Mutations in a minibinder against a bacterial CBS domain-containing protein

The target is a bacterial CBS domain-containing protein, possibly one domain of it: MICPTCGHDNIPGVDECASCLASLSQEGFPTPTTGAHHIIMTDPISALDPPPPVCVSPETSLAGAISELRRHNVGALLVTDADGKLAGIFTERDVLYKVAGQAQDMAAIPVSQVMTPNPTALRADVPIAHALHLMALHGFRHIPIVDEDGRPQGITSFRGMVQFIGTNIVPAAAQ

The starting design is a 70-residue minibinder: SEFRRASESASLRSILGQMLKLSLDFIEEYEEPKKELKKKGKKDKEFIREGDKLSREIEEDIEVIRKILN

This is the structural model for those sequences.
Amino acid sequence: MICPTCGHDNIPGVDECASCLASLSQEGFPTPTTGAHHIIMTDPISALDPPPPVCVSPETSLAGAISELRRHNVGALLVTDADGKLAGIFTERDVLYKVAGQAQDMAAIPVSQVMTPNPTALRADVPIAHALHLMALHGFRHIPIVDEDGRPQGITSFRGMVQFIGTNIVPAAAQ
Amino acid sequence: SEFRRASESASLRSILGQMLKLSLDFIEEYEEPKKELKKKGKKDKEFIREGDKLSREIEEDIEVIRKILN
Repeated sequence: MICPTCGHDNIPGVDECASCLASLSQEGFPTPTTGAHHIIMTDPISALDPPPPVCVSPETSLAGAISELRRHNVGALLVTDADGKLAGIFTERDVLYKVAGQAQDMAAIPVSQVMTPNPTALRADVPIAHALHLMALHGFRHIPIVDEDGRPQGITSFRGMVQFIGTNIVPAAAQ
Repeated sequence: SEFRRASESASLRSILGQMLKLSLDFIEEYEEPKKELKKKGKKDKEFIREGDKLSREIEEDIEVIRKILN
């Protein structure tokens, strides 16, 4: 039996997952989190109210890009081409993996040399669950949101999803 | 009164479990560059501080997820 919480394959008939100790009972009373499941599975990404993206040009220096991450207190920037279309993403992960500890002139290197080009992006009308699926499948913390012309409209993040769920859980008994 | 289906609750626990697993993977992801930086003898406080900030943010996310699972 596959644990719905962690995916561990358990012996049929057990009442706790051997890996994460979650209950494997299929029967129960309604819980206060039922509404959150429905929202995650059916509501569009736009319901998360994702913030406007911070965008930079491909020629922006690494020093400038890192300064923008800090100034805006964001985990990712979008890189846009001359037509304003999404060309890349530059993240806090890129700073730690590709910049930290390098003997390089961060003022002289363009962000386009370090960024992830042509990142996976989503439209604002796809379900929240789809974004979570891509994060799980590919290890993304951020997914750009683009319009039909490929222009950035926002950025959705794992942290934003966690915050949304934590804020919007309402016990059924309280309502 | 009518009761909601238990399967909806189990499905939410599965989603939250995936989110918890992702958070734990993200913590390991950010710890690895810090270990490599220290091994090379580079003591760049700015980058180590950045990695610590990211780890704290992920730990906050884990705390939110665990509260909902309880």

All structures and binding outcomes here are computational predictions, and none has been measured.

Round 1 tries E50V+V64I, both in the binder's second helix. The predicted effect on affinity is beneficial. E50 forms a salt bridge with target R70, whereas V50 lies against target E92, V95 and L96. Position 64 touches target V162 before and after, and the binder shifts on the target. Covering the nonpolar V95 and L96 may be worth more than the salt bridge, though neither mutation is tested alone. This design becomes the template, the best so far, on which further mutations are made.

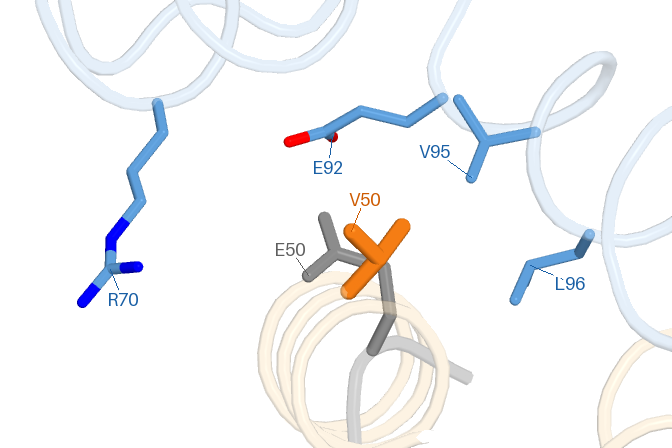
Binder mutation E50V, with the old side chain in gray, the new one in orange, and target R70, E92, V95 and L96 in blue. Dashes in these pictures mark polar contacts in a single prediction; the text counts only contacts that most of the models share.

In round 2, with L12I+E46D in place, the binder is predicted to match the template. In the first helix, position 12 trades a contact with target T33 for one with A36. In the second, the shorter D46 keeps the salt bridge to target R70 but gives up packing against target I66. Both mutations preserve the side chain's chemical character, which may be why so little changes. Neither is kept.

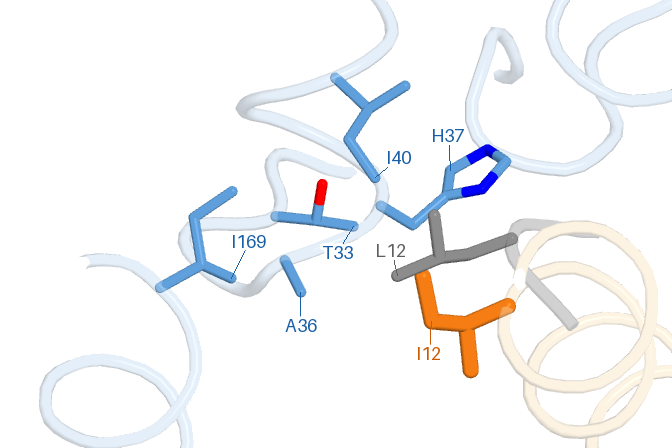
Binder mutation L12I, shown with target T33, A36, H37, I40 and I169.

In round 3, I15L+L54I leaves predicted binding about as strong as before. I15 only grazes target H37 and L132, while L15 rests against L132. I54 keeps the contact that L54 has with target E92 but loses L96. As the binder moves, its M19 gains target M135 and lets go of L132, V162 and I165. Gains and losses appear to cancel, and the template stands.

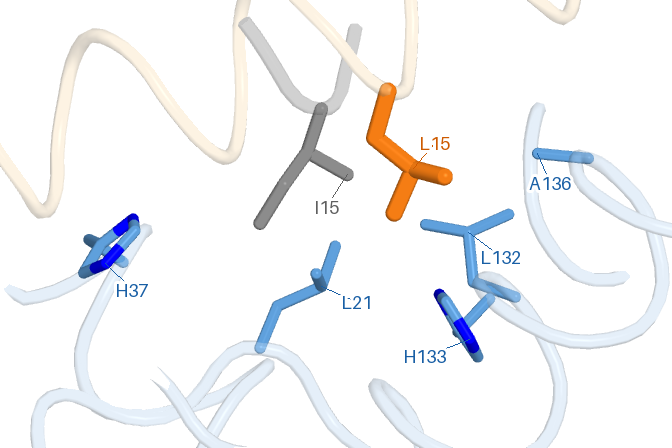
Binder mutation I15L, shown with target L21, H37, L132, H133 and A136.

Round 4 tries Y30W+F47Y, and no real effect on affinity is expected. In the first helix, Y30 lies against target R93 and Y97, whereas W30 meets target L96 in a shifted pose. In the second helix, Y47 touches the same target residues as F47, namely V95, V99, A100 and M106. This nonpolar patch seems to offer little to an added hydroxyl. Both mutations are dropped.

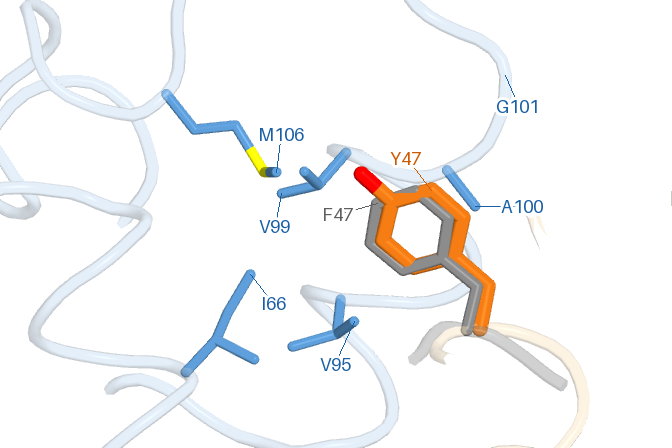
Binder mutation F47Y, shown with target I66, V95, V99, A100, G101 and M106.

In round 5, with I15N in place, the binder is predicted to outperform the template. Where I15 only brushes target H37 and L132, N15 sits against target L132, H133 and A136. The binder resettles so that its L12 meets target I40, its L16 meets L132 and its Q18 meets A136, although L12 and M19 lose other contacts. Since leucine here brought no net gain in round 3, a smaller, polar side chain may let the first helix seat better. N15 joins the template.

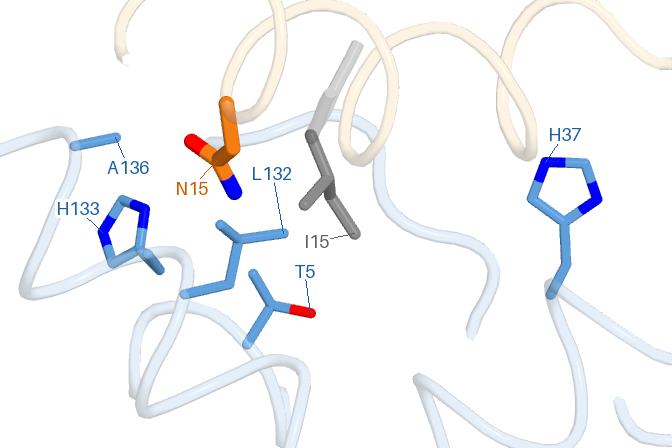
Binder mutation I15N, shown with target H37, L132, H133 and A136.

In round 6, S9R leaves the design an equally good binder in the prediction. S9, early in the first helix, hardly reaches target H37. The longer R9 packs against that histidine and makes a hydrogen bond to it involving the backbone. The cost of ordering a flexible arginine may offset the added contact, and the mutation is not carried forward.

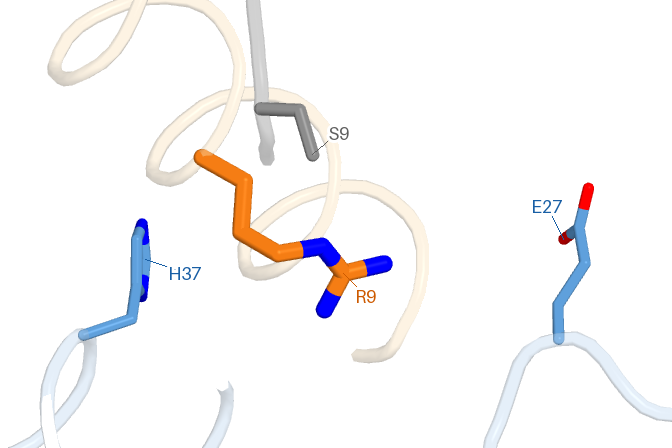
Binder mutation S9R, shown with target E27 and H37.

Round 7 tries P33E+I58M, and the computed effect on affinity is beneficial. Position 33, in the first helix, has no stable target contact either way, and position 58, in the second, lies against target R141 either way. The pose changes, and binder loop residue D44 gains a hydrogen bond to the backbone of target G101. Binder F47 moves from target V95 and V99 to L96, which binder Y30 releases. Removing a proline may regularize the helix, or flexible methionine may fit R141 better, but the two effects cannot be separated. Both mutations enter the template.

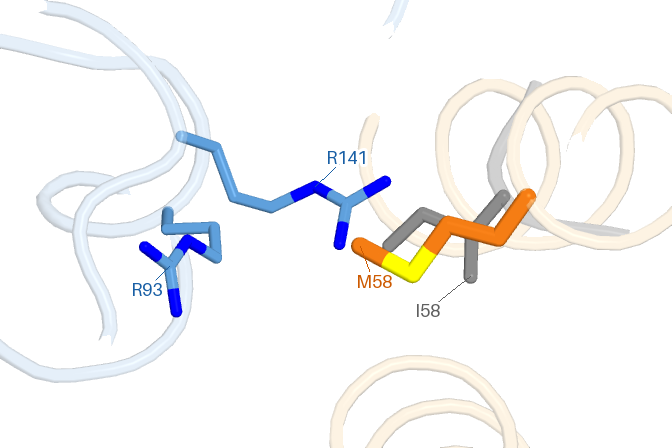
Binder mutation I58M, shown with target R93 and R141.

In round 8, with E8P+S11F in place, modelled binding matches that of the template. Position 8 swaps a glancing contact with target S25 for one with H37. S11 has no consistent partner, whereas F11 lies against target M41, A129 and H133 in a shifted pose. The contacts do not explain why this extra packing brings no gain. The template is unchanged.

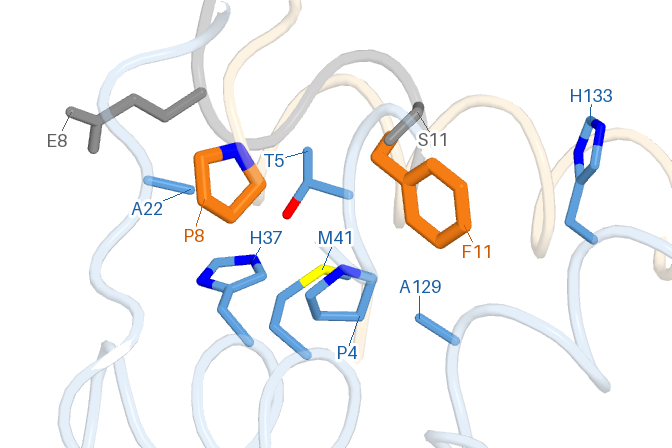
Binder mutations E8P+S11F, shown with target residues including H37, M41, A129 and H133.

In round 9, K43N+K67L leaves predicted affinity about where it was. Position 43, in the binder's loop, makes no lasting target contact as lysine or asparagine. Near the end of the second helix, K67 has none either, and L67 only skims target T33. Both positions seem peripheral. The salt bridge from binder E46 to target R70 also disappears, at no evident cost. Neither mutation is retained.

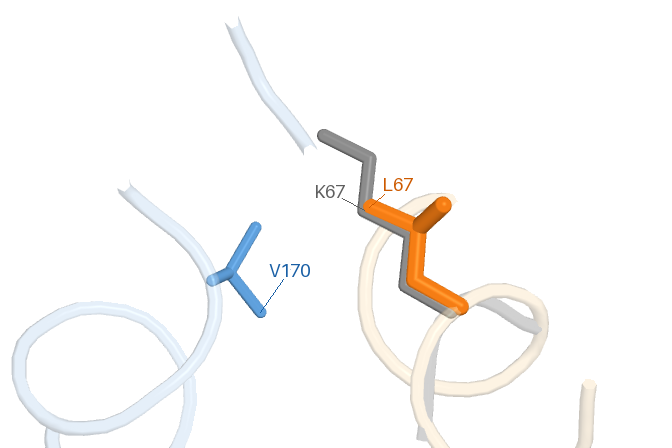
Binder mutation K67L, shown with target V170, with the old binder laid onto the new pose.

Round 10 tries S11R+L12M, with no appreciable effect on affinity expected. Like serine, R11 finds no regular partner on the target. M12 keeps the contacts of L12 with target H37 and I40 and adds M41. Together with round 2, this suggests that position 12 accepts several medium-sized hydrophobic side chains. The template stays as it is.

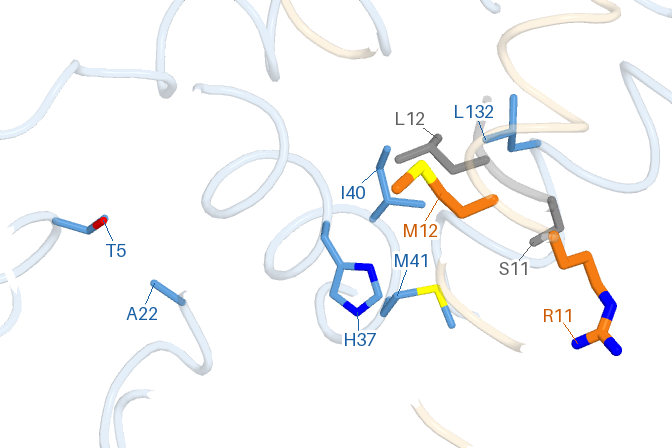
Binder mutations S11R+L12M, shown with target residues including H37, I40, M41 and L132.

In round 11, with R5G+I68A in place, the binder is predicted to be level with the template. R5 brushes target F29 and T31, and G5 loses even that. I68 packs against target I165, whereas A68 only grazes target T33 and I165. The pose shifts, and binder D61 picks up target V162. Trimming both side chains costs little, so the two ends of the binder probably contribute little. The pair is set aside.

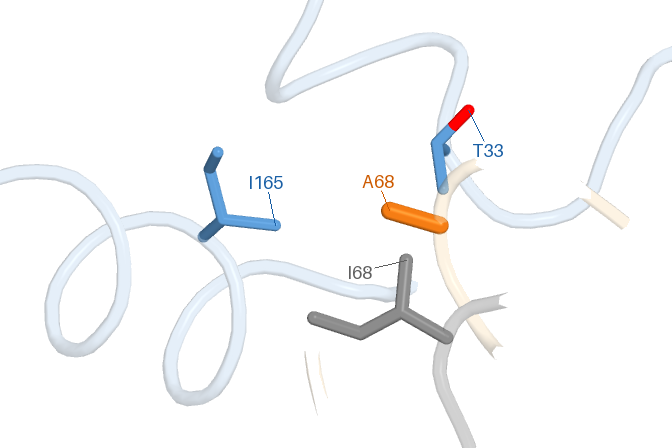
Binder mutation I68A, shown with target T33 and I165.

In round 12, E8Q+E29M leaves a binder that is expected to be equally good. E8 lightly touches target S25, while Q8 forms a backbone-to-backbone hydrogen bond with target S23, which does not use the new side chain. Position 29 has no persistent target contact before or after. Neither negative charge on the first helix appears necessary, and the template is kept.

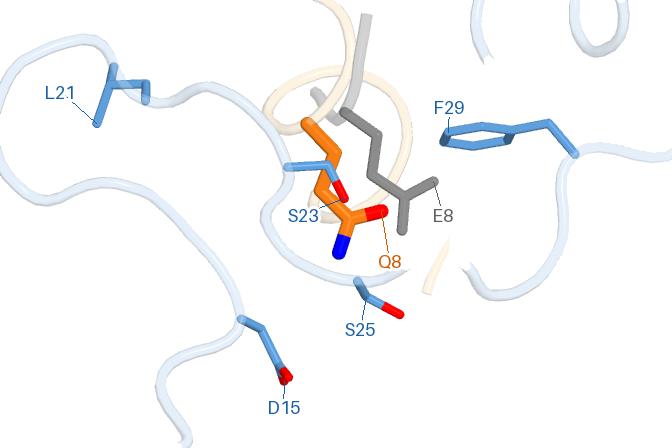
Binder mutation E8Q, shown with target D15, L21, S23, S25 and F29.

Round 13 tries E8P+E46D, and the predicted effect on affinity is negligible. P8 again replaces a faint contact with target S25 by one with H37. This time D46 loses the salt bridge that E46 makes with target R70 and only brushes target I66 and M106. Small gains elsewhere, such as binder D44 against target A100, may compensate, or the bridge may simply be worth little. Neither mutation is adopted.

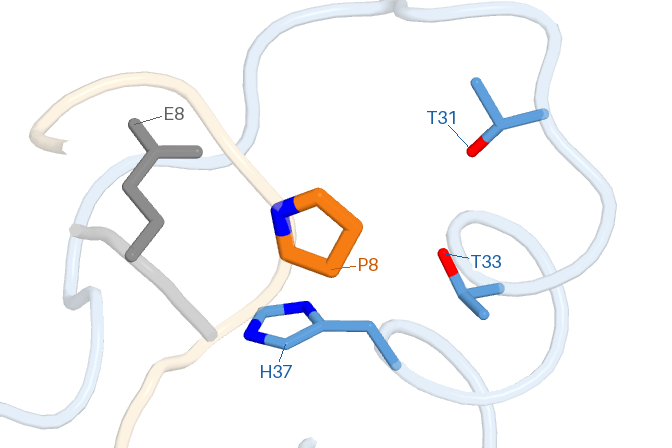
Binder mutation E8P, shown with target T31, T33 and H37, with the old binder laid onto the new pose.

In round 14, with E46P+M58F in place, the binder is predicted to underperform the template by a wide margin. P46 loses the salt bridge to target R70 and finds no new partner, while F58 lies against target R141 as M58 does. The binder shifts, and its L12 leaves target H37, its N15 leaves H133 and its S23 loses a hydrogen bond to R141. Losing the bridge was tolerated earlier, so likelier causes are proline disturbing the second helix or a rigid ring crowding R141. Both mutations are discarded.

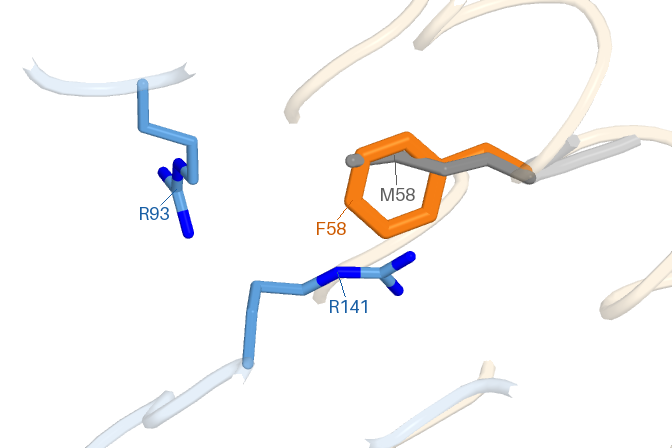
Binder mutation M58F, shown with target R93 and R141.

In round 15, S11F alone leaves computed binding about the same. As in round 8, the ring reaches target M41, A129 and H133 where serine has no stable contact, and binder L16 gains target F158. This makes it unlikely that E8P was hiding a benefit, and covering this patch seems to add little. The template keeps S11.

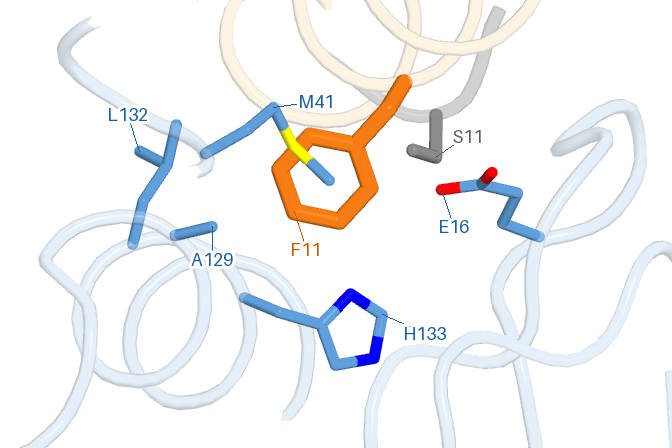
Binder mutation S11F, shown with target M41, A129, L132 and H133, with the old binder laid onto the new pose.

Round 16 tries E46H+D61R, and the predicted effect on affinity is severely detrimental. In the template, E46 pairs with target R70, and D61 forms salt bridges with target R141 and R159. The mutant cannot be placed reliably on the target, so its contacts are unknown. Repulsion from a positive charge set beside those arginines is a plausible cause, although H46 may contribute. The pair is not kept.

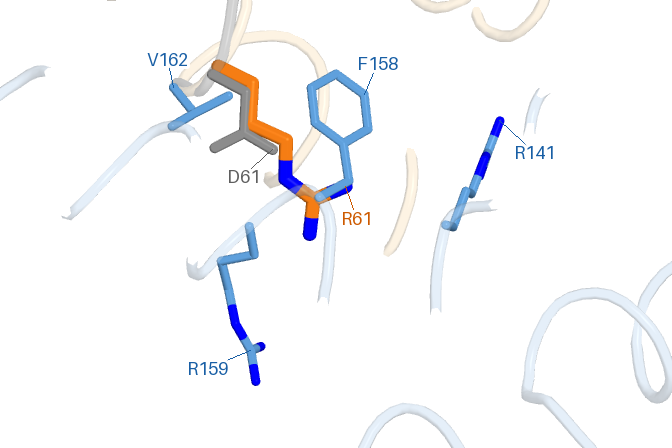
Binder mutation D61R, shown with target R141, F158, R159 and V162.

In round 17, with S9R+E46Q in place, the binder is expected to match the template. Position 9 exchanges a marginal contact with target H37 for one with L21, so the hydrogen bond of round 6 does not recur. Q46 gives up the salt bridge to target R70 and rests against target V95, again suggesting that this position needs no negative charge. The template is unchanged.

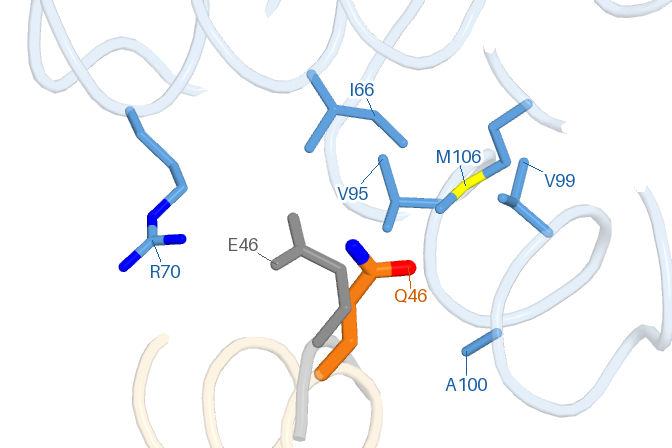
Binder mutation E46Q, shown with target I66, R70, V95, V99, A100 and M106.

The best design overall is the template from round 7, which carries I15N+P33E+E50V+I58M+V64I. It is predicted to bind far better than the starting design, and its interface is modelled with confidence.

Its sequence is: SEFRRASESASLRSNLGQMLKLSLDFIEEYEEEKKELKKKGKKDKEFIRVGDKLSREMEEDIEIIRKILN

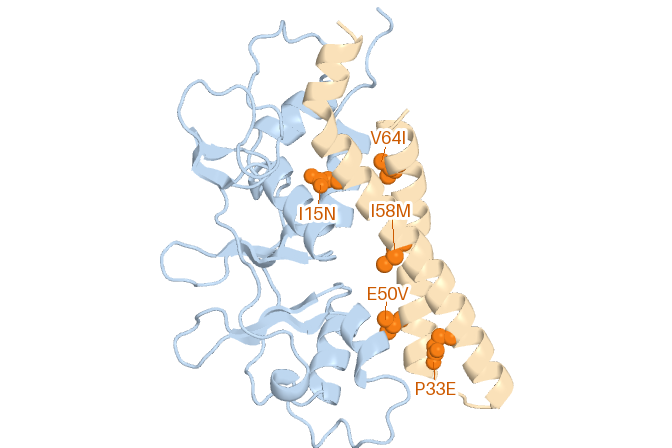
The whole final complex, with the target in pale blue, the binder in pale orange and the side chains that differ from the start as orange spheres.

The predictions favor a binder that covers the target's nonpolar patches with both helices. Binder F26, F47, V50 and L54 gather around target L96, and valine appears to suit position 50 better than glutamate, though it was tested only with V64I. Binder M19, I64 and I65 cover target M135, A136, F158 and V162 between them, and a medium-sized hydrophobic residue at binder position 12 meets target H37 and I40. The one gain traceable to a single mutation is the small, polar N15 against target L132, H133 and A136.

The predictions also favor acidic residues facing target R141 and R159. Binder D61 pairs with both and E60 with R159, while binder S23 hydrogen-bonds to R141 and M58 lies against it. That methionine is favored together with glutamate in place of proline at binder position 33. The changes to avoid are a positive charge at binder position 61, an aromatic ring at 58, and proline or histidine at 46, with the caution that these were seen only in pairs. The salt bridge from binder position 46 to target R70 looks dispensable, and extra contacts from binder positions 8, 9 and 11 bring no predicted gain.